# A nanobody against an acidic and hydrophobic site on a Flavobacterium nucleotidyltransferase

This site posed a mixed chemical problem. A cluster of aspartates lay beside aromatic and aliphatic side chains, so a binder had to cover nonpolar surface without burying carboxylates that lacked a partner. The target was a nucleotidyltransferase family protein, or possibly one domain of it, from an unclassified Flavobacterium, and the binder was a 125-residue nanobody (VHH).

Target sequence: MSSFGLSSNYITKINSVFHQYFNIDEVIIFGSRAKGNYRDNSDIDLAIKGKLIDLSTLQQIENKLEELYIPNFIDLIIFDKIENPHLVNHINRVGKQFYKKGKSY

Starting nanobody: DVQLVESGGGSVQAGGSLRLSCAASGKTSRIYSMGWFRQAPGKEREGVAAGNTRTGSTYYADSVKGRFTVSLDNAENTVYLQMNSLKPEDTALYYCAASTERGFGRLKAYYVAYWGQGTQVTVSS

Co-folded model of the target and the binder:
Amino acid sequence: MSSFGLSSNYITKINSVFHQYFNIDEVIIFGSRAKGNYRDNSDIDLAIKGKLIDLSTLQQIENKLEELYIPNFIDLIIFDKIENPHLVNHINRVGKQFYKKGKSY
Amino acid sequence: DVQLVESGGGSVQAGGSLRLSCAASGKTSRIYSMGWFRQAPGKEREGVAAGNTRTGSTYYADSVKGRFTVSLDNAENTVYLQMNSLKPEDTALYYCAASTERGFGRLKAYYVAYWGQGTQVTVSS
Repeated sequence: MSSFGLSSNYITKINSVFHQYFNIDEVIIFGSRAKGNYRDNSDIDLAIKGKLIDLSTLQQIENKLEELYIPNFIDLIIFDKIENPHLVNHINRVGKQFYKKGKSY
Repeated sequence: DVQLVESGGGSVQAGGSLRLSCAASGKTSRIYSMGWFRQAPGKEREGVAAGNTRTGSTYYADSVKGRFTVSLDNAENTVYLQMNSLKPEDTALYYCAASTERGFGRLKAYYVAYWGQGTQVTVSS
């Protein structure tokens, strides 16, 4: 079943990367795909929630996601490091769970 | 924190050119991207062009591709917008924008942390 306008195959591939990192507790999708006004080529905007996730780890995750060859641009940020209050408010208002540690995907 | 000051707006006839500049000051090391949004009267603010200060990658709205060029001068913390082949529908208040988020936001307003005050561009037919 597709969610957020994405095939289940794409979602499974993306979540397989997050599963490799035990300190990721949750990933939130936001932006147009969370709001429901996406186009097929809309970006995949993801915020990672977890413990002690640093920029080096974020770069590793970004590289692994790029190797999946998913055509959409995947925009990845660490939720607890967001300094922009407008972005935090947007994510809190429209964000939906994309990945949860321990949940089957 | 970060202050953004635009300049270079003005009036031109259709087919003309303008160059906008935006200088950033303050805690500029936190900036990951700079770019331009615009707002015509009665319309929502829309993304025009942006550049990633780390990689130099650029991104353009479809309506301006091939006509507008964004460029960055990291030594001066300045972003430029070269606007060629201007059309009346390009008439708008042009805002400089900066993001502090690691992701290249690709002209999504919810990523913008700092806005300039805007500079008017008017294109007459």

Numbering runs sequentially along each chain and follows no antibody scheme. All structures and binding outcomes were computed, and none was checked by experiment.

The starting design bound mainly through CDR3. Its R106 and K108 faced the target's acidic patch of D43, D45 and D75, while its Y110 and Y111 lay against target F30 and nearby residues. Binder E101, V112 and A113 met the target loop around N84, and R102 rested on target L55. From CDR1, binder R30 formed a salt bridge with target E83. Each mutant was built on the best design so far and compared with it.

## The CDR3 rim and the acidic patch

Against the starting design, E101->Y + G103->W likely lost on binding by a wide margin. Binder E101 had packed against target I82 and L87 and hydrogen-bonded to the backbone of N84, while G103 had grazed target D75, L76 and I77. The mutant could not be placed reliably. Adding large rings so close together may have crowded the loop, but neither change was tested alone.

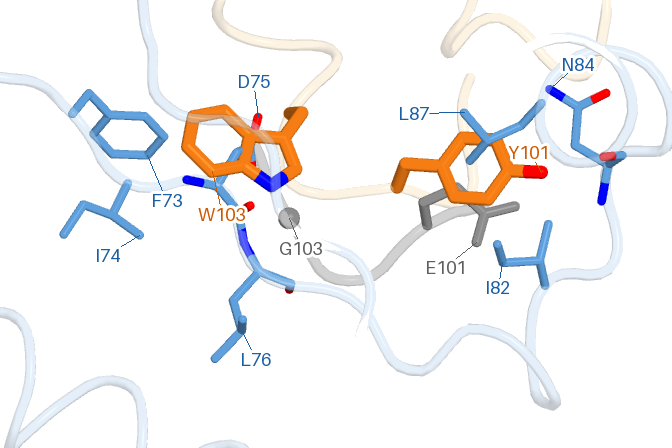
E101->Y + G103->W laid onto the earlier pose near target D75, I82, N84 and L87, with old side chains gray, new ones orange and target residues blue. Each close-up shows one of several predicted models, with close polar atoms joined by dashes; only those that persist from model to model count as bonds in the text.

Under R102->L + A113->Y, the predicted interface became much weaker. The binder's leucine did not keep the arginine's contact with target L55. Y113 added target P85 to the alanine's contact with N84, but binder K108 stopped packing against target D45. Extra coverage at the rim evidently did not pay for the losses.

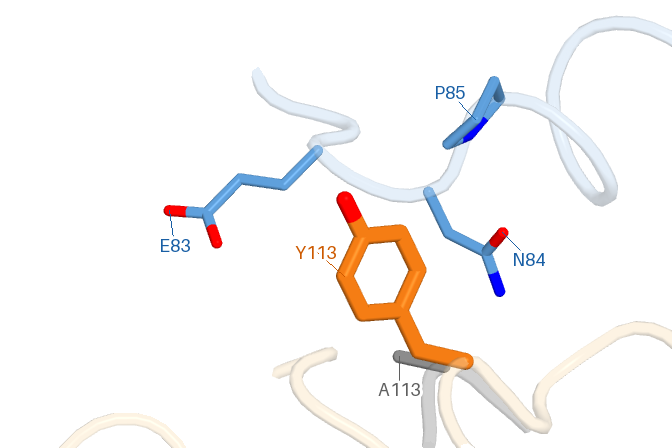
A113->Y beside target E83, N84 and P85.

Modeled binding strength for R102->K + R106->Y seemed far lower than for the best design so far, and the complex had no dependable geometry. Lysine preserved the charge at binder position 102, next to target L55. Tyrosine could in principle cover target F73 as R106 had, but could not replace its salt bridge with D43, a plausible source of the loss.

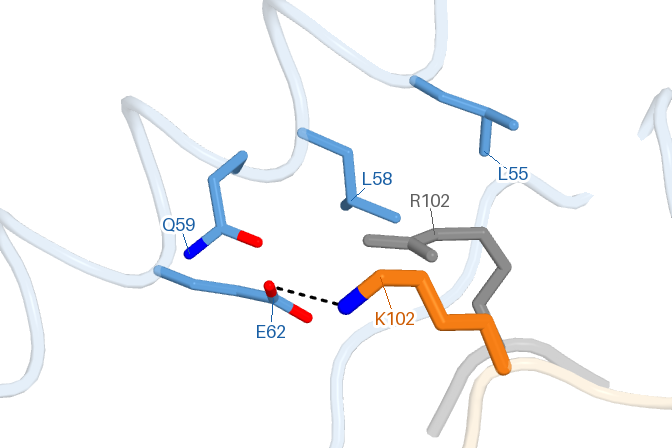
R102->K near target L55, L58, Q59 and E62.

G105->Q + R106->E was predicted to be strongly unfavorable for binding, again leaving the placement uncertain. Binder G105 had only brushed target D75, and glutamine added bulk there. Glutamate at 106 put a negative charge where arginine had paired with target D43, so repulsion was a reasonable explanation.

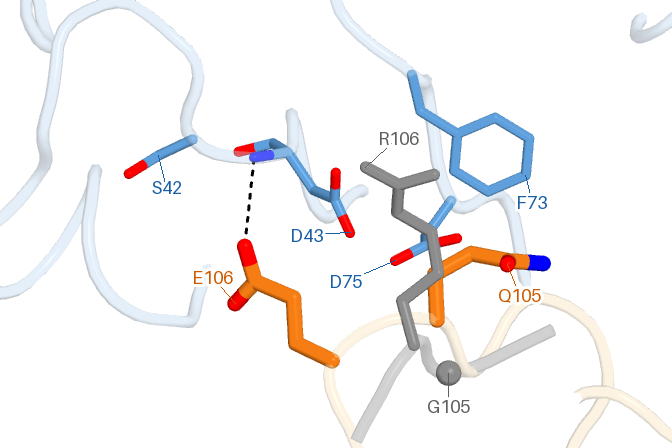
G105->Q + R106->E near target D43, F73 and D75.

## The aromatic contacts and their surroundings

Predicted affinity for R102->Y + Y110->N was severely compromised. Binder Y110 had lain against target F30, G31 and H90 while hydrogen-bonding to D45. Asparagine was polar but probably too short to do both jobs, and the other change replaced the arginine on target L55. No reliable binding mode emerged to show which mattered more.

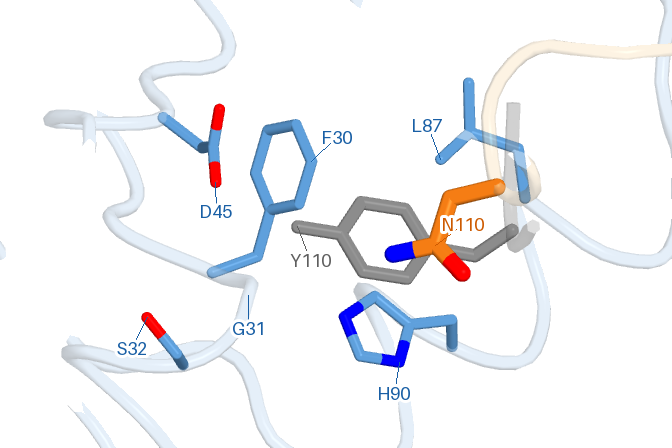
Y110->N among target F30, G31, D45 and H90.

Applied to this binder, R30->M + Y110->F was predicted to be highly detrimental. The phenylalanine still packed against target F30, G31 and H90 and lay against D45, but had no hydroxyl to offer that carboxylate. Binder M30 merely grazed target E83, where arginine had made a salt bridge. Keeping the ring was not enough when these polar interactions were removed together.

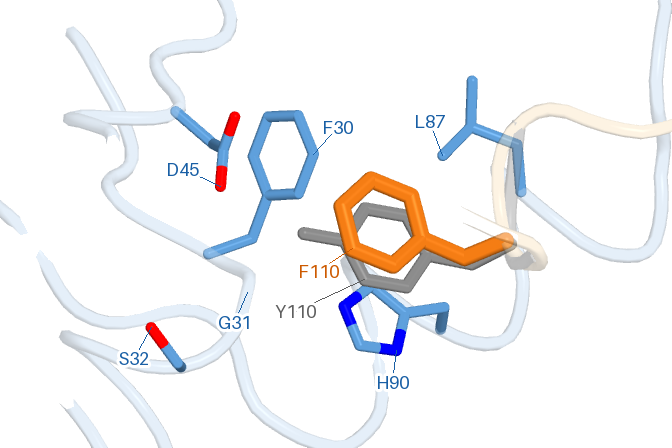
Y110->F among target F30, G31, D45 and H90.

R102->S + Y110->N likely lost heavily on binding to the best design so far. Binder S102 made only glancing contact with target L55 and L58, and N110 retained H90 alone of the tyrosine's partners. Binder Y111 picked up a hydrogen bond to target D45, which apparently could not make up for the lost packing.

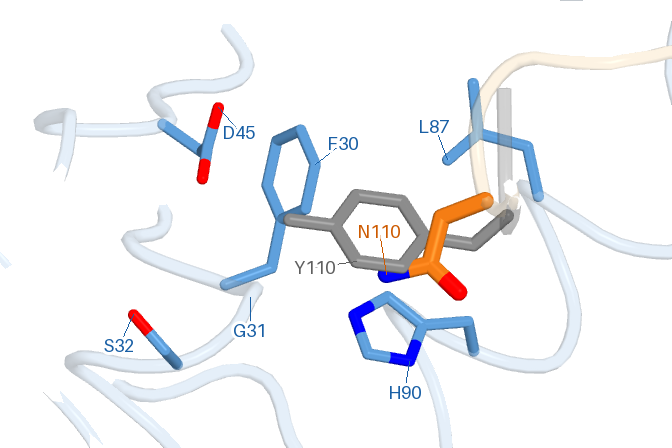
Y110->N with target F30, G31, D45 and H90.

Under R30->N + V112->T, the modeled interface became weaker. Binder N30 made no lasting contact in place of the salt bridge to target E83. T112 skimmed target N84 and H86 without the valine's backbone hydrogen bond to N84. Farther away, binder K108 lost its salt bridge to target D75 and its packing on D45, and R106 its packing on D43, suggesting that the whole loop had shifted.

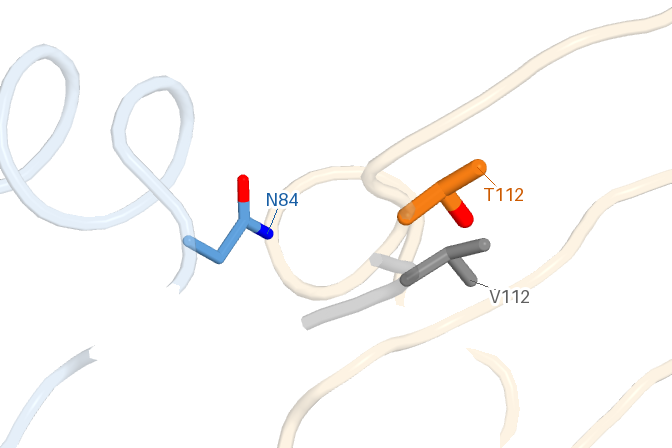
V112->T beside target N84.

Computed binding strength for G103->Y + V112->Y seemed lower than for the best design so far. Binder Y103 packed against target L58 and I77 and hydrogen-bonded to the backbone of I78. Binder T100 and E101 also gained contacts with target E83, and R106 a salt bridge with D75. However, binder positions 111 and 112 lost their backbone hydrogen bonds to target N84, Y111 its bond to D75, and R106 its packing on D43. The new contacts appeared to cost more useful ones.

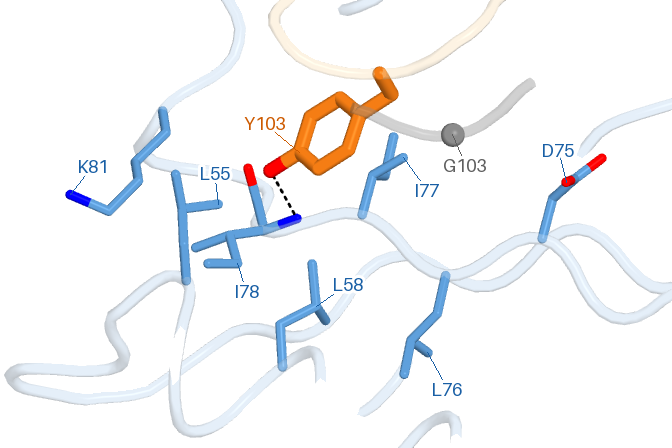
G103->Y near target L55, L58, I77 and I78.

K108->R + Y110->N was expected to be very unfavorable for binding, and the mutant found no convincing position on the target. Binder K108 had bridged target D43, D45 and D75. Arginine kept the charge but spread it over a larger, flat group, while asparagine removed the ring beside target F30. Since Y110->N had already featured in large losses, this said little about arginine itself.

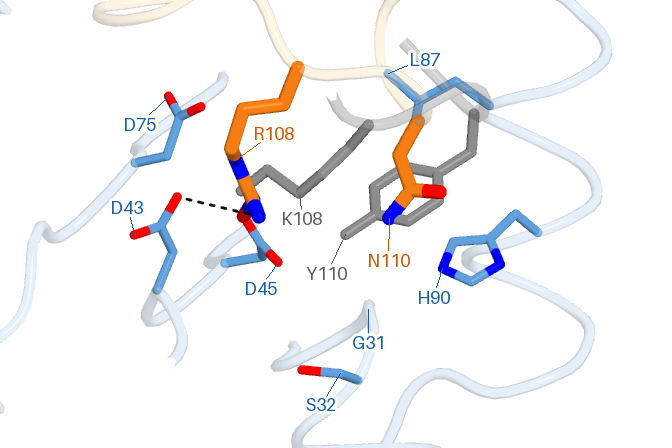
K108->R + Y110->N near target D43, D45, D75 and H90.

## The base and middle of CDR3

Predicted affinity for S99->G + T100->I was improved. Binder T100 had scarcely reached target E83, whereas isoleucine packed against both E83 and N84. Even polar residues offer carbon surface for a hydrophobic side chain to cover. Neither serine nor glycine at binder position 99 held a contact, so any contribution there was probably through loop shape. Both changes were carried forward, their separate effects unknown.

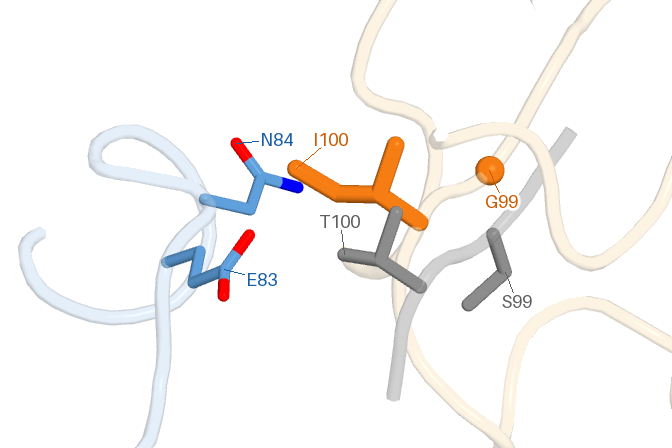
S99->G + T100->I beside target E83 and N84.

Applied to this updated binder, S57->T + F104->G was predicted to be beneficial. Binder position 57, in CDR2, had no stable contact before or after. F104 had none either, and the glycine just brushed target D75. Removing an unused ring may have let CDR3 settle more easily, but the contacts did not explain the gain. Both changes were kept, giving a new best design so far.

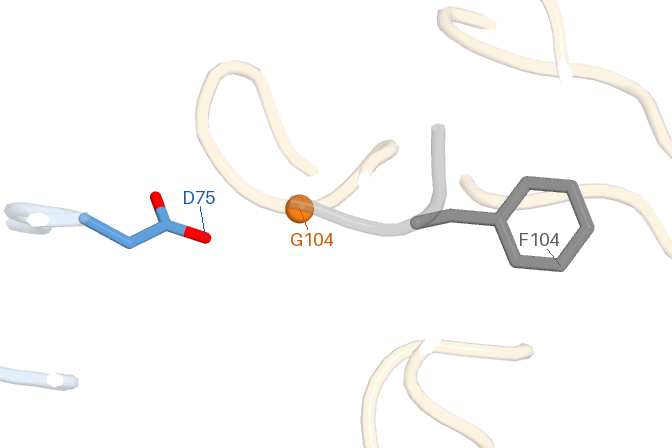
F104->G near target D75.

Against that design, R102->P + G105->D likely tied on binding. By then binder R102 had a salt bridge with target E62 as well as its contact with L55, and proline kept neither. Binder position 105 stayed clear of the target as glycine or aspartate. The tie suggested that R102 was dispensable, or that loop effects offset its loss. The changes were not adopted.

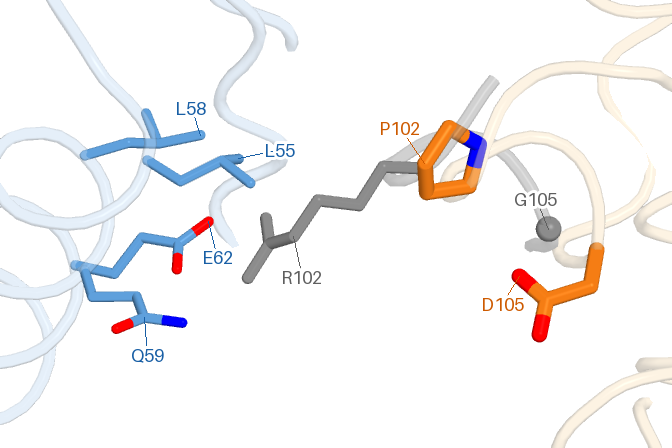
R102->P + G105->D with target L55, L58, Q59 and E62.

## CDR1 and the flanks of CDR3

Under Y32->N + A109->D, the predicted interface became much weaker. Neither binder position held a target contact before or after, so the effect seemed indirect. Binder I100 lost its packing on target E83 and N84, and E101 left L87 to lie against the like-charged E83. A new backbone hydrogen bond from binder G103 to target D75 did not rescue this arrangement.

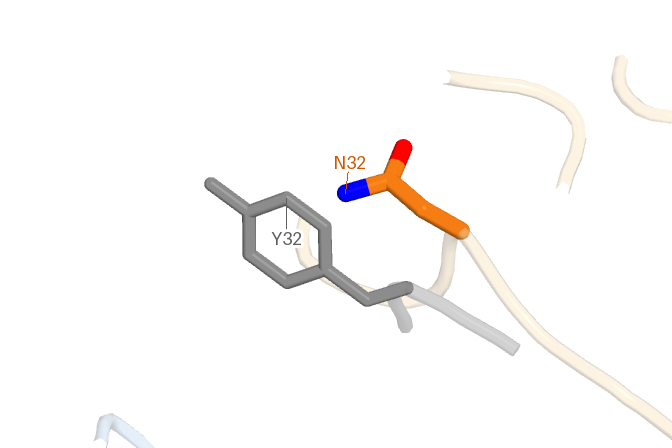
Y32->N, with the old binder laid onto the new pose and no target residue close enough to be drawn.

Modeled binding strength for R102->P + A109->D seemed lower than for the best design so far. Binder P102 again gave up target L55 and E62, and D109 found no partner. Because the proline had been tolerated alongside G105->D, suspicion fell on A109->D. An acid between binder K108 and Y110 might have disturbed their approach to the acidic patch, though no contact showed this.

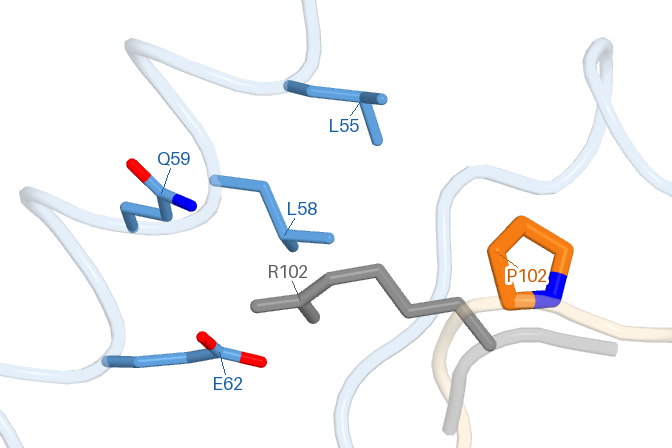
R102->P near target L55, L58, Q59 and E62.

R30->H + I100->M was predicted to be strongly unfavorable for binding. Binder H30 hydrogen-bonded to target E83, but a mostly neutral histidine was probably a poor substitute for arginine's charge. M100 covered target E83 and N84 as isoleucine had. Binder E101 nevertheless lost its packing on target N84, and K108 its packing on D45, so similar local contacts had not preserved the wider fit.

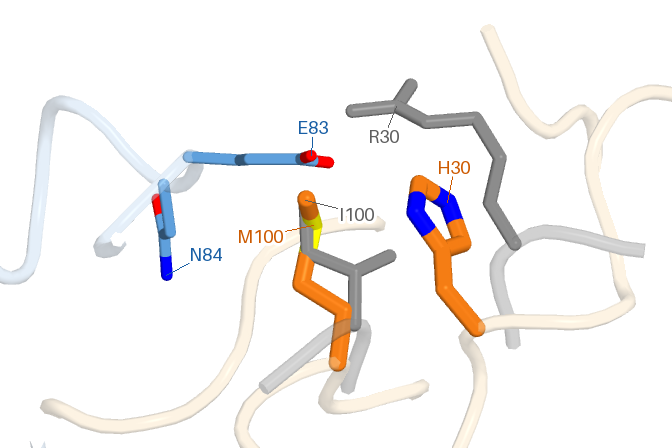
R30->H + I100->M beside target E83 and N84.

Expected affinity for R30->S + Y32->N was badly compromised, with no trustworthy placement of the binder. Serine was too short and uncharged to reproduce the salt bridge from binder R30 to target E83. Binder Y32 had made no steady contact, but its presence in both this and an earlier large loss hinted that it supported the binding loops.

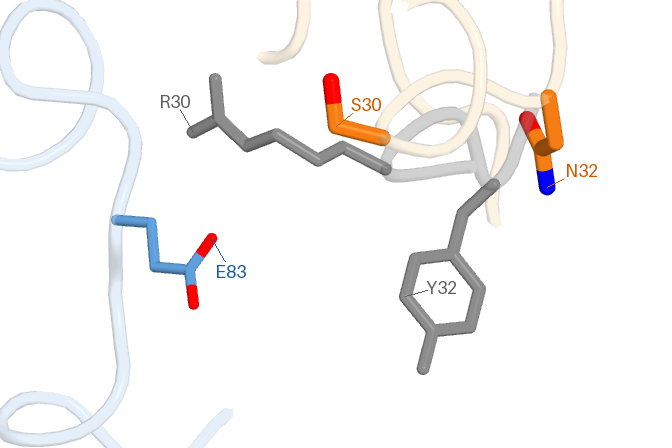
R30->S + Y32->N near target E83.

Applied to the best design so far, R102->Y + Y110->G was predicted to be highly detrimental, and the complex could not be modeled with confidence. Tyrosine at binder position 102 removed the charge that had paired with target E62. Glycine at 110 removed the entire side chain that had covered target F30, G31 and H90 and bonded to D45, which was probably the greater cost.

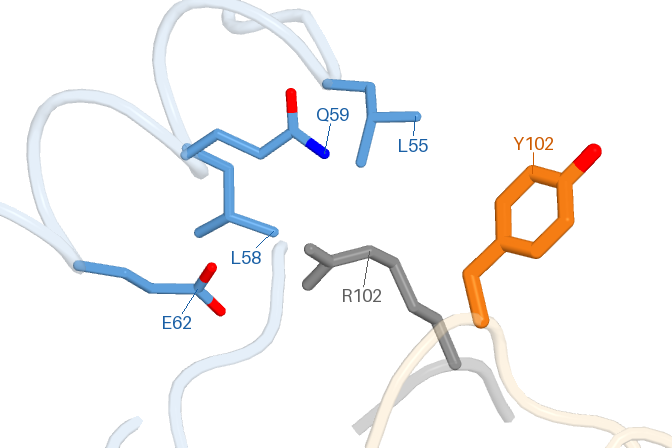
R102->Y laid onto the earlier pose near target L55, L58, Q59 and E62.

## What the site asks of a binder

The best design overall carried S57->T + S99->G + T100->I + F104->G. Its predicted binding was far better than that of the start, and its interface was modeled with confidence.

Final nanobody: DVQLVESGGGSVQAGGSLRLSCAASGKTSRIYSMGWFRQAPGKEREGVAAGNTRTGTTYYADSVKGRFTVSLDNAENTVYLQMNSLKPEDTALYYCAAGIERGGGRLKAYYVAYWGQGTQVTVSS

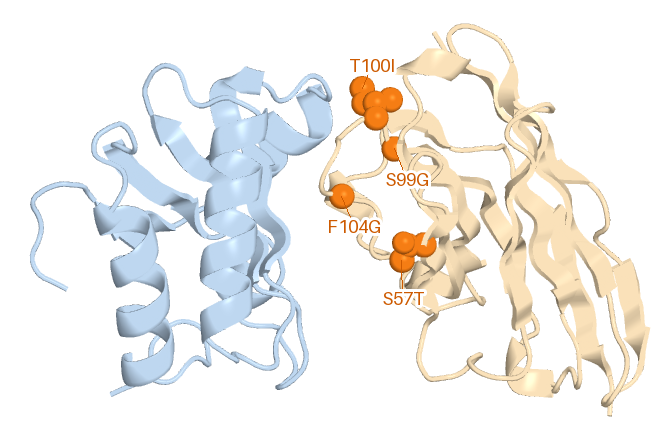
The final complex, with the target pale blue, the binder pale orange and side chains that differ from the start as orange spheres.

Because all changes came in pairs, the preferences at single positions remained inferences. The predictions favored positive side chains facing the target's acids: binder K108 against D43, D45 and D75, R106 against D43, and R30 against E83. They favored tyrosine at binder position 110, with its ring on target F30, G31 and H90 and its hydroxyl available to D45. Binder Y111, never varied, supplied further aromatic packing on target F30, I77 and L87.

Along the target's E83 and N84 loop, the favored arrangement was isoleucine at binder position 100, glutamate at 101 bonding to the target backbone, and backbone hydrogen bonds from Y111 and V112 to N84. Glycines at binder positions 99 and 104 accompanied the gains, while position 102 appeared more negotiable.

The predictions argued against acids at binder positions 106 and 109, large rings at 103, and replacing R30, Y32, Y110 or V112. Above all, they disfavored added bulk that gained contacts at the rim while loosening the binder's hold on the target's acidic patch or N84.